The target is a nuclear transport factor 2 family protein from Nocardioides, or possibly one domain of it. Its site comprised a helix, an adjoining strand and nearby loops, and the binder was a 71-residue minibinder.

Target sequence: MSQIPVSQNPKDVVDELLAAVHADDQPRIEQVFHPELAIHEPENLPYPGTYRGVAGFHAIKAKIGELAELGIEDWDAVQAGDRVLVTMTGVFTSKRSGRTVRMPMVELYSVRDGRISEIDVFYKDTAKMSVLLAELS

Starting binder: SAAEEARRLRARLSPRGRAFFDLFLRSFREARAYRRERGDDSDEDDDLAAYLAEFLRNYGDLDGVMLRRRR

Co-folded model of the target and the binder:
């Protein structure tokens, strides 16, 4: 029995994840992830490739956290068929240089068995991100 | 075996590294249990070996994950 209602509307599942992340509520976060969750990050950033499960989610946060402080602005989610399109502005402040970049981002969410099973992550400009994350102060 | 490799690897991790490793292993077991309930008959040792490689790729270079080897 799920402590979070199993929804037939994928957007509701994605909205719950974002609420749980905002609250830093690990049990709620873990409840919305499918056991086979796959998160796909751009290949030309310092955290490329596919990250799996709850561990993958935390690995991405840890890798980004070593390089930058991350804020999220202008978050919006729209259901597109059986997927959910999330748009946002990632606000990355480099820990090495102190410089801030505001990065338009898109994430495509898939939901399976009432849980998030795939997140495909797109940055508008990965070259700018690579420069920000590699530069020294 | 991959299980033996997992135990050896864990012993070489810092407390922070072990926390990530234990979470990773739980995620692996949950994913495998889900697939087996759906008829997947993949070899557990091969699956674990692939997951250990993924752990090292994702976490091996994170600051403070590995124990310091030299004194």
């Amino acid at each position: 029995m799920s402590q979070i209602p199993v929804s037939q509307n994928p957007k509701d599942v994605v909205d719950e994840l974002l609420a749980a992340v905002h609250a830093d509520d690990q049990p709620r976060i873990e409840q919305v992830f499918h056991p086979e969750l796959a998160i796909h990050e751009p290949e030309n950033l310092p955290y490329p490739g596919t990250y799996r499960g709850v561990a993958g989610f935390h690995a991405i946060k840890a890798k980004i956290g070593e390089l930058a402080e991350l804020g999220i602005e202008d978050w919006d989610a729209v259901q597109a068929g059986d997927r959910v399109l999330v748009t946002m502005t990632g606000v990355f402040t480099s820990k090495r240089s102190g410089r801030t970049v505001r990065m338009p981002m898109v994430e495509l969410y898939s939901v399976r068995d009432g849980r998030i099973s795939e997140i495909d992550v797109f940055y508008k400009d990965t070259a700018k991100m690579s420069v920000l994350l590699a530069e020294l102060s | 075996s991959a299980a033996e490799e997992a135990r050896r690897l864990r012993a070489r991790l810092s407390p922070r590294g072990r926390a990530f490793f234990d979470l990773f292993l739980r995620s692996f077991r949950e994913a495998r249990a889900y697939r087996r309930e759906r008829g997947d008959d993949s070899d557990e040792d091969d699956d674990l070996a692939a997951y250990l490689a993924e752990f090292l790729r994702n976490y091996g270079d994170l600051d403070g994950v590995m124990l310091r080897r030299r004194r």

Every structure and binding effect described here was computed by a predictive model, not measured.

The binder's second helix initially lay across target Val54, Ala55, His58 and Ala62 and reached the His34–Glu36 loop. Its third helix and the following loop met target Tyr51, Arg52, Ala59, Lys63 and Glu66.

Leucine in place of Arg26 and alanine in place of Arg57, applied to this binder, yielded a looser predicted binder. Arg26 had formed a salt bridge with target Glu30, which leucine cannot make, while Arg57 had only grazed target Lys63. The variant could not be placed reliably, so the starting design stayed.

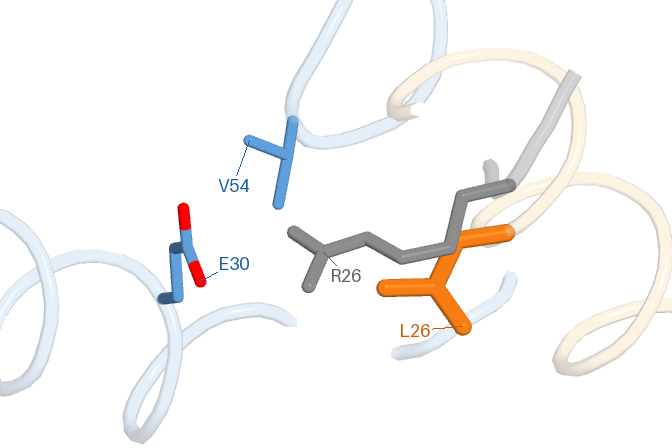
Leucine in place of binder Arg26 near target Glu30 and Val54, with the old side chain gray, the new one orange and target residues blue. In every panel, a dashed line is a polar contact in that particular model; the text follows the consensus of the predictions, so the two can differ.

After glutamate went in place of Arg38 and tryptophan in place of Tyr51, the binder was expected to bind more loosely. The old residues had merely brushed target Asp113 and Arg52, respectively. No dependable pose emerged, and such faint contacts do not explain the loss.

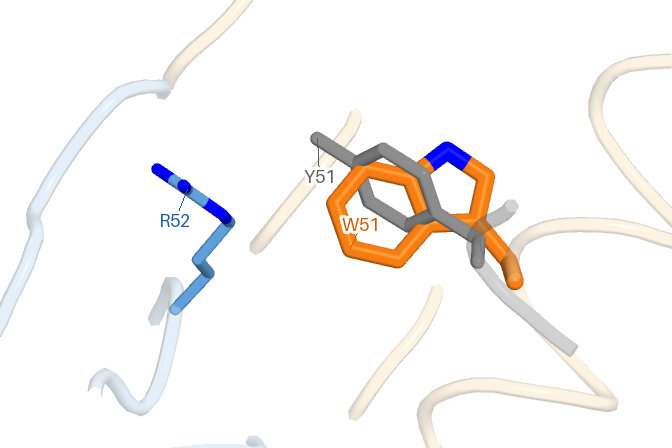
Tryptophan in place of binder Tyr51, laid onto the earlier pose, with target Arg52.

With tyrosine in place of Phe20 and phenylalanine in place of Tyr59, predicted binding went up. Phe59 gave up a hydrogen bond to the backbone of target Ala55 but still rested on Ala55 and Ala59, small side chains that suit a flat ring. Position 20 went from lying against target His58 and Ala62 to skimming Ala62. These contacts leave the gain unexplained, but the pair was carried forward as the best design so far.

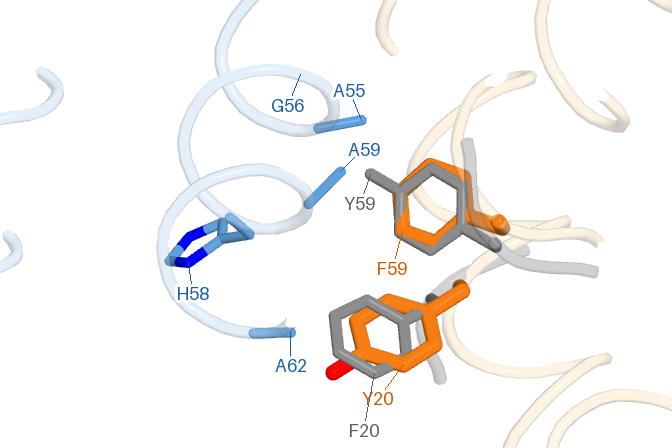
Phenylalanine in place of binder Tyr59 and tyrosine in place of Phe20, with target Ala55, His58, Ala59 and Ala62.

Glutamate in place of Leu23 and glutamine in place of Asn58 diminished predicted affinity. Glu23 kept leucine's contacts with target Ala55 and His58 and added a hydrogen bond to His58, but brought its charge close to target Glu30. Gln58, like asparagine, met target Tyr51 and Lys63. Binder Arg57 gained hydrogen bonds to the target backbone, while binder Glu54 lost hold of target Arg52. That loss and the repulsion may have outweighed the new bonds.

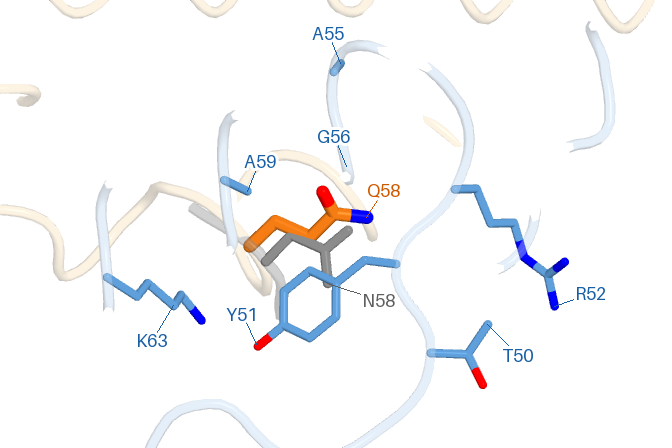
Glutamine in place of binder Asn58, with target Tyr51, Arg52, Ala59 and Lys63.

For alanine in place of Leu23 and tyrosine in place of Asn58, the prediction was a decline from the best design so far. The pose became uncertain. Alanine may have been too short to cover target Ala55 and His58, or tyrosine too large beside target Tyr51.

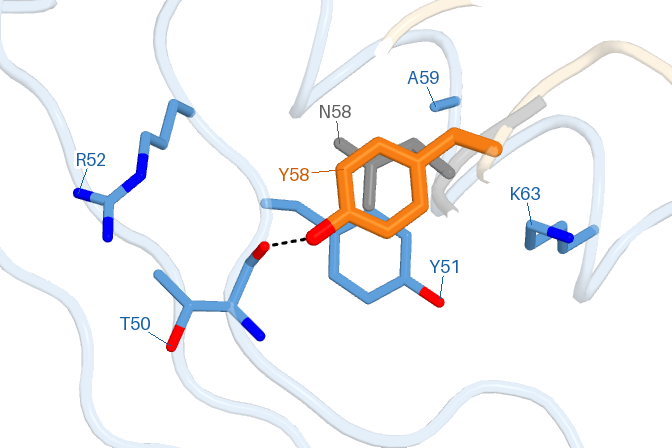
Tyrosine in place of binder Asn58, with target Tyr51, Ala59 and Lys63.

Tryptophan in place of Glu54 and valine in place of Phe59 yielded a much looser predicted binder. Tryptophan could not reproduce the salt bridge to target Arg52, and valine offered less surface to target Ala55 and Ala59. With no trustworthy pose, either remained a plausible cause.

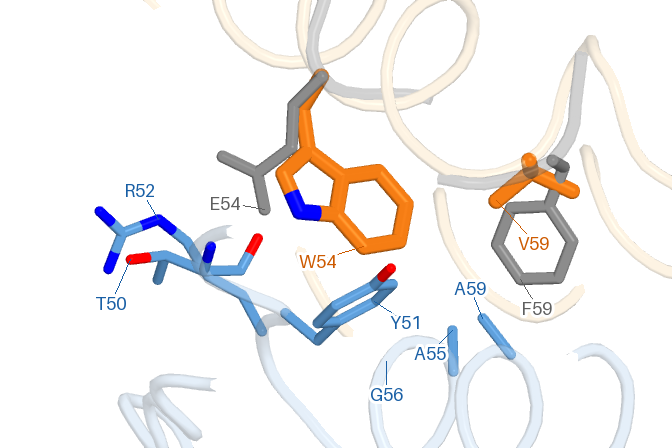
Tryptophan in place of binder Glu54 and valine in place of Phe59, laid onto the earlier pose, with target Arg52, Ala55 and Ala59.

After the substitution of arginine for Phe24 and tyrosine for Glu54, the binder was expected to bind far more loosely. The model found no convincing arrangement. A charge had replaced the ring lying on nonpolar target Ala55, and target Arg52 had again lost its acidic partner.

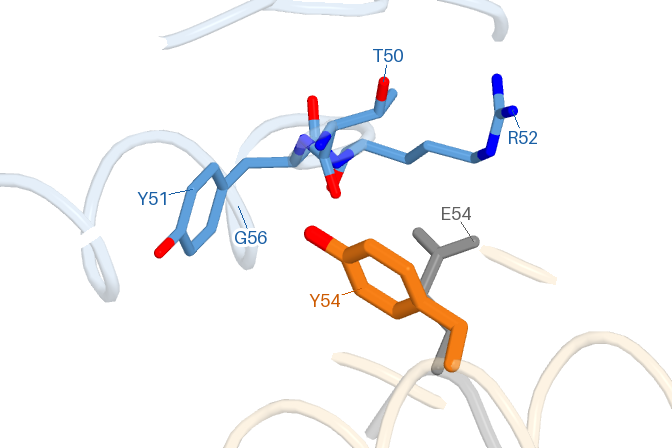
Tyrosine in place of binder Glu54, laid onto the earlier pose, with target Tyr51 and Arg52.

When tyrosine went in place of Leu23 and valine in place of Phe59, predicted binding fell sharply. Both old residues had covered target Ala55, and the variant had no reliable pose. Valine had now featured in two large losses, which cast suspicion on it without clearing the tyrosine.

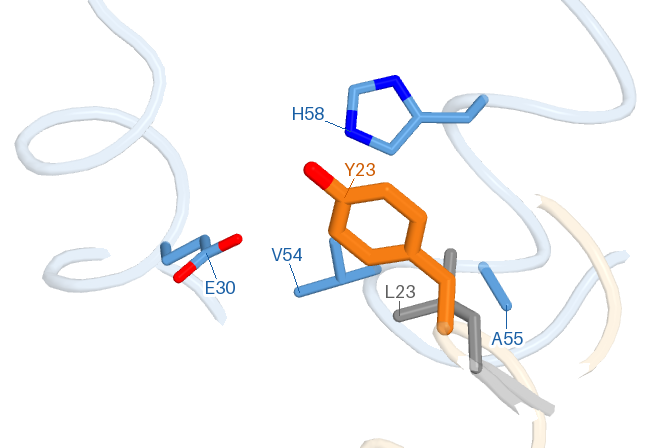
Tyrosine in place of binder Leu23, with target Glu30, Val54, Ala55 and His58.

Tryptophan in place of Ser27 and tyrosine in place of Arg35 left predicted affinity greatly diminished. Serine had sat lightly against target Val54 and Ala55, perhaps with no room for an indole, and arginine had formed a salt bridge with target Glu36. No credible pose was available to test either explanation.

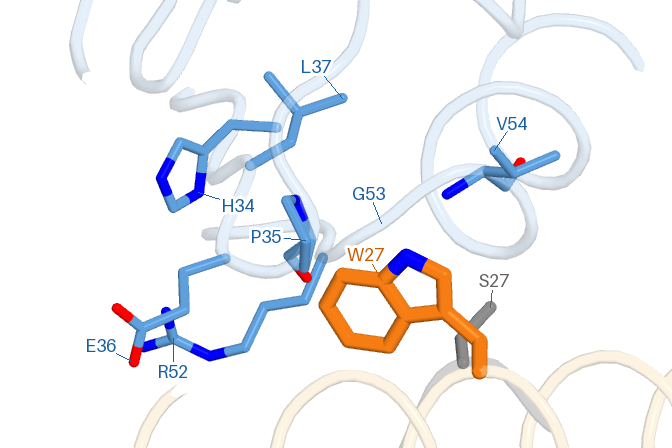
Tryptophan in place of binder Ser27, laid onto the earlier pose, with target Pro35, Arg52, Gly53 and Val54.

The forecast for lysine in place of Arg57 and isoleucine in place of Asp61 was a decline. Arg57 had made a backbone hydrogen bond with target Lys63, and Asp61 a salt bridge to it. Neither replacement kept a steady contact, and binder Asn58 lost its own bond to Lys63. Releasing that lysine so completely probably accounted for the drop.

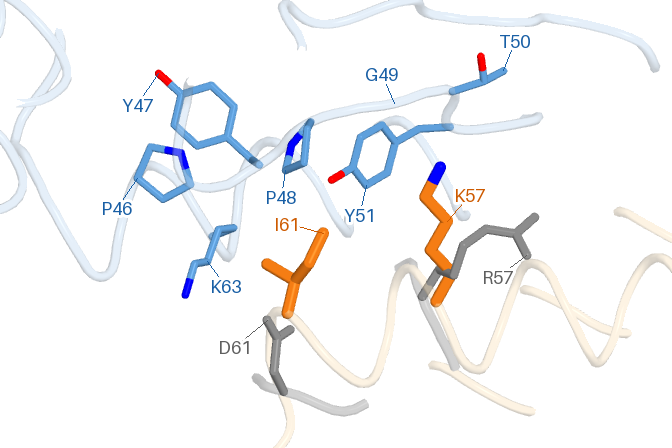
Isoleucine in place of binder Asp61 and lysine in place of Arg57, with target Pro48, Tyr51 and Lys63.

Methionine in place of Ser27 and leucine in place of Phe59 gave a far weaker binder in the model. The pose was again unresolved. Methionine may have crowded target Val54 and Ala55, and leucine, though hydrophobic, lacks the flat face that had covered target Ala55 and Ala59.

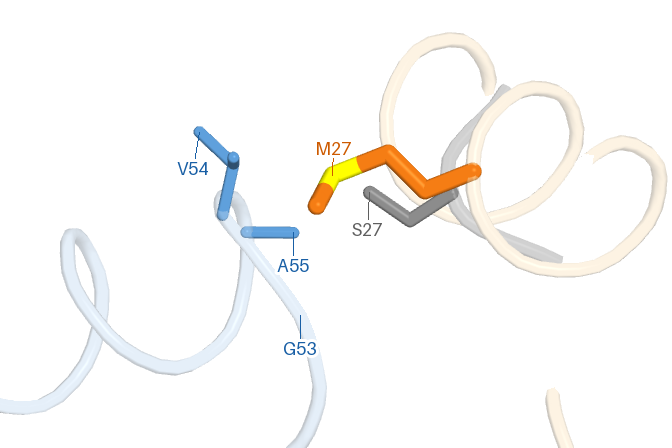
Methionine in place of binder Ser27, laid onto the earlier pose, with target Gly53, Val54 and Ala55.

After lysine went in place of Glu30 and leucine in place of Glu54, looser binding was predicted. Binder Glu30 had hardly reached target Pro35, so the missing salt bridge from position 54 to target Arg52 was the more obvious suspect, though no firm pose supported this.

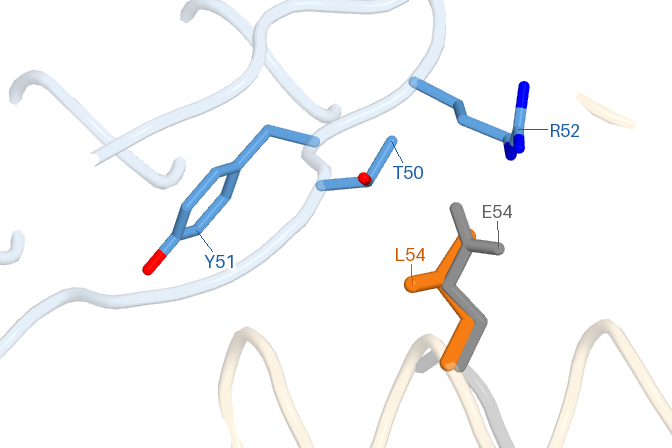
Leucine in place of binder Glu54, with target Thr50, Tyr51 and Arg52.

With lysine in place of Glu54 and serine in place of Asp63, computed binding went down steeply. The binder could not be positioned with confidence. Asp63 had made a backbone hydrogen bond with target Glu66, which serine could in principle keep, whereas lysine would turn attraction to target Arg52 into repulsion.

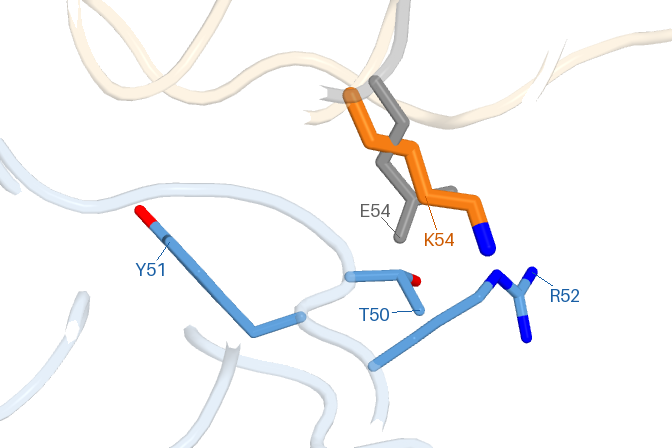
Lysine in place of binder Glu54, laid onto the earlier pose, with target Thr50, Tyr51 and Arg52.

Glutamine in place of Ser27 and glutamate in place of Tyr34 lowered predicted affinity. Gln27 improved on serine's light touch, hydrogen-bonding to the backbone of target Arg52, Val54 and Ala55. Glu34 stayed on target Pro35 and found a salt bridge to Arg115, but gave up tyrosine's hydrogen bonds to His34 and Asp113 and its packing against His34 and Glu36. Binder Leu62 also left target Glu66. The new polar contacts apparently did not repay these losses.

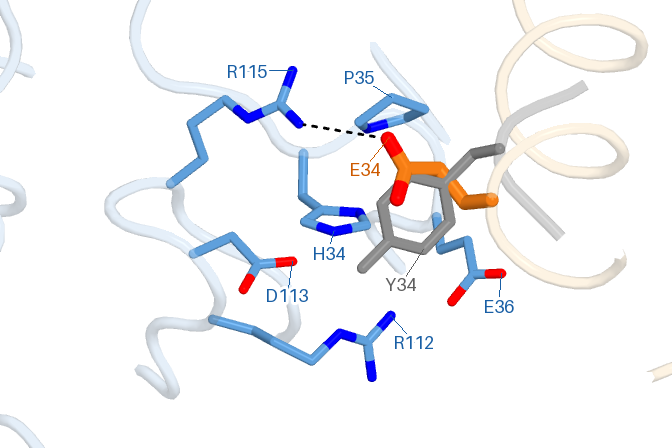
Glutamate in place of binder Tyr34, with target His34, Pro35, Glu36, Asp113 and Arg115.

For methionine in place of Ala31 and isoleucine in place of Leu62, the model indicated a decline. Met31, like alanine, only brushed the target's Pro35 loop. Ile62 kept target Ala62 and Lys63 but lost Glu66, perhaps because it branches nearer the backbone. Binder Leu23 gained contact with target Val54, while binder Arg35 no longer lay against target Glu36.

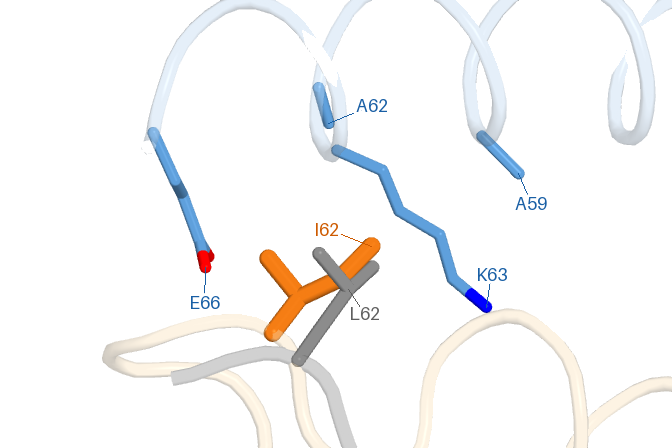
Isoleucine in place of binder Leu62, with target Ala62, Lys63 and Glu66.

Arginine in place of both Ala31 and Asp63 yielded a tighter predicted binder. Where alanine had scarcely met target Pro35, Arg31 lay against Pro35, Glu36 and Arg52, despite sharing a charge with the last. Arg63 kept the backbone hydrogen bond with target Glu66. Binder Asn58 lost its bond to target Lys63 but settled on Ala59, and binder Glu54 lost its salt bridge, which was evidently dispensable here. Added packing, or positive charge near the target's glutamates, may explain the gain. This became the best design so far.

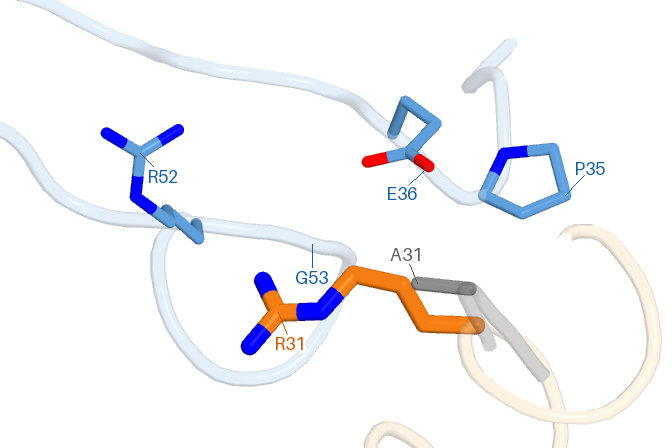
Arginine in place of binder Ala31, with target Pro35, Glu36 and Arg52.

After proline went in place of Ser27 and glutamine in place of Arg35, the binder was expected to bind far more tightly. Gln35 stayed against target Glu36, exchanging the salt bridge for a hydrogen bond. Pro27 lost serine's glancing contacts with target Arg52 through Ala55. Binder Leu23 left target Ala55 and His58, while binder Phe24 gained Val54 and His58. Proline may have reseated the helix, although neither substitution was tested alone. Both were kept.

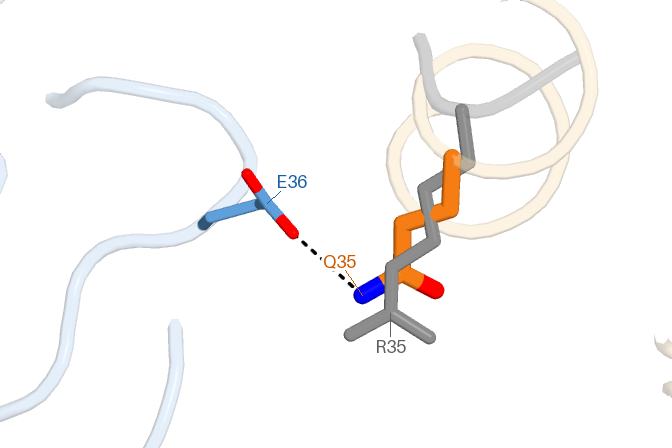
Glutamine in place of binder Arg35, with target Glu36.

When phenylalanine went in place of Arg16 and asparagine in place of Arg26, predicted binding dropped a long way. No reliable pose remained. By then Arg16 only grazed target Ala62 and Arg26 had no steady partner, so the contacts did not explain the result.

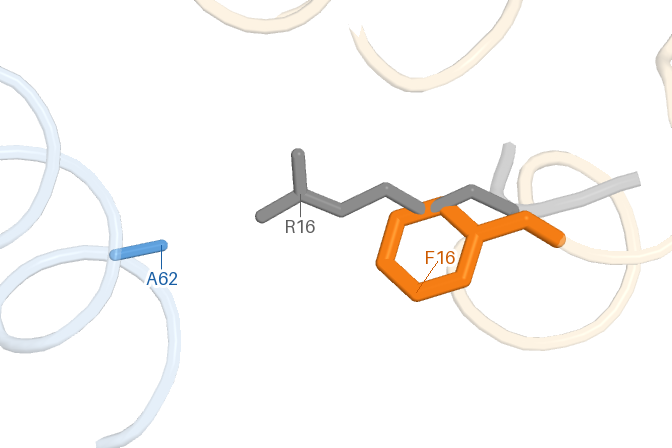
Phenylalanine in place of binder Arg16, laid onto the earlier pose, with target Ala62.

The best design overall carried Tyr20, Pro27, Arg31, Gln35, Phe59 and Arg63. It was predicted to bind far better than the start, with a confidently modelled interface.

Final binder: SAAEEARRLRARLSPRGRAYFDLFLRPFRERRAYQRERGDDSDEDDDLAAYLAEFLRNFGDLRGVMLRRRR

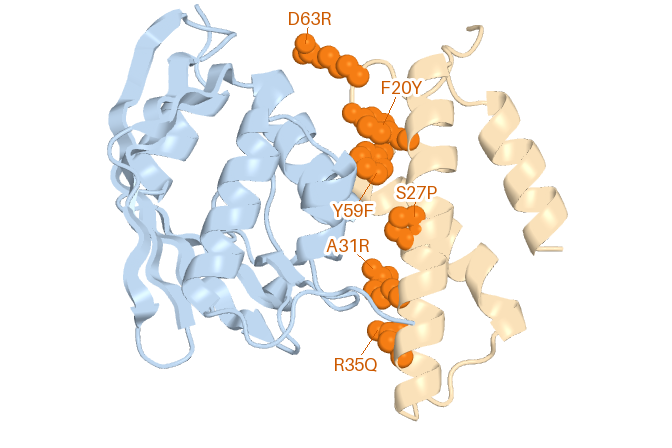
The final complex, with the target pale blue, the binder pale orange and the side chains that differ from the start as orange spheres.

Since substitutions always came in pairs, the lessons for single positions are inferences. The predictions favor aromatic rings, binder Phe24 and Phe59, over the target helix at Val54, Ala55, His58 and Ala59, with binder Asn58 alongside. At the target's His34–Glu36 loop they favor tyrosine at binder position 34, a long arginine at 31 and a hydrogen-bonding glutamine at 35. Near target Ala62, Lys63 and Glu66 they favor binder Leu62, flanked by backbone hydrogen bonds from Arg57 and Arg63, and a compact proline suited binder position 27.

They argue against aliphatic residues at binder position 59, large side chains at 27, an acid at 23 near target Glu30, and abandoning target Lys63. Binder Leu23, Arg26 and Glu54 made no firm contact in the final model, yet every variant that replaced one of them was predicted to bind less well, so they are best changed with caution.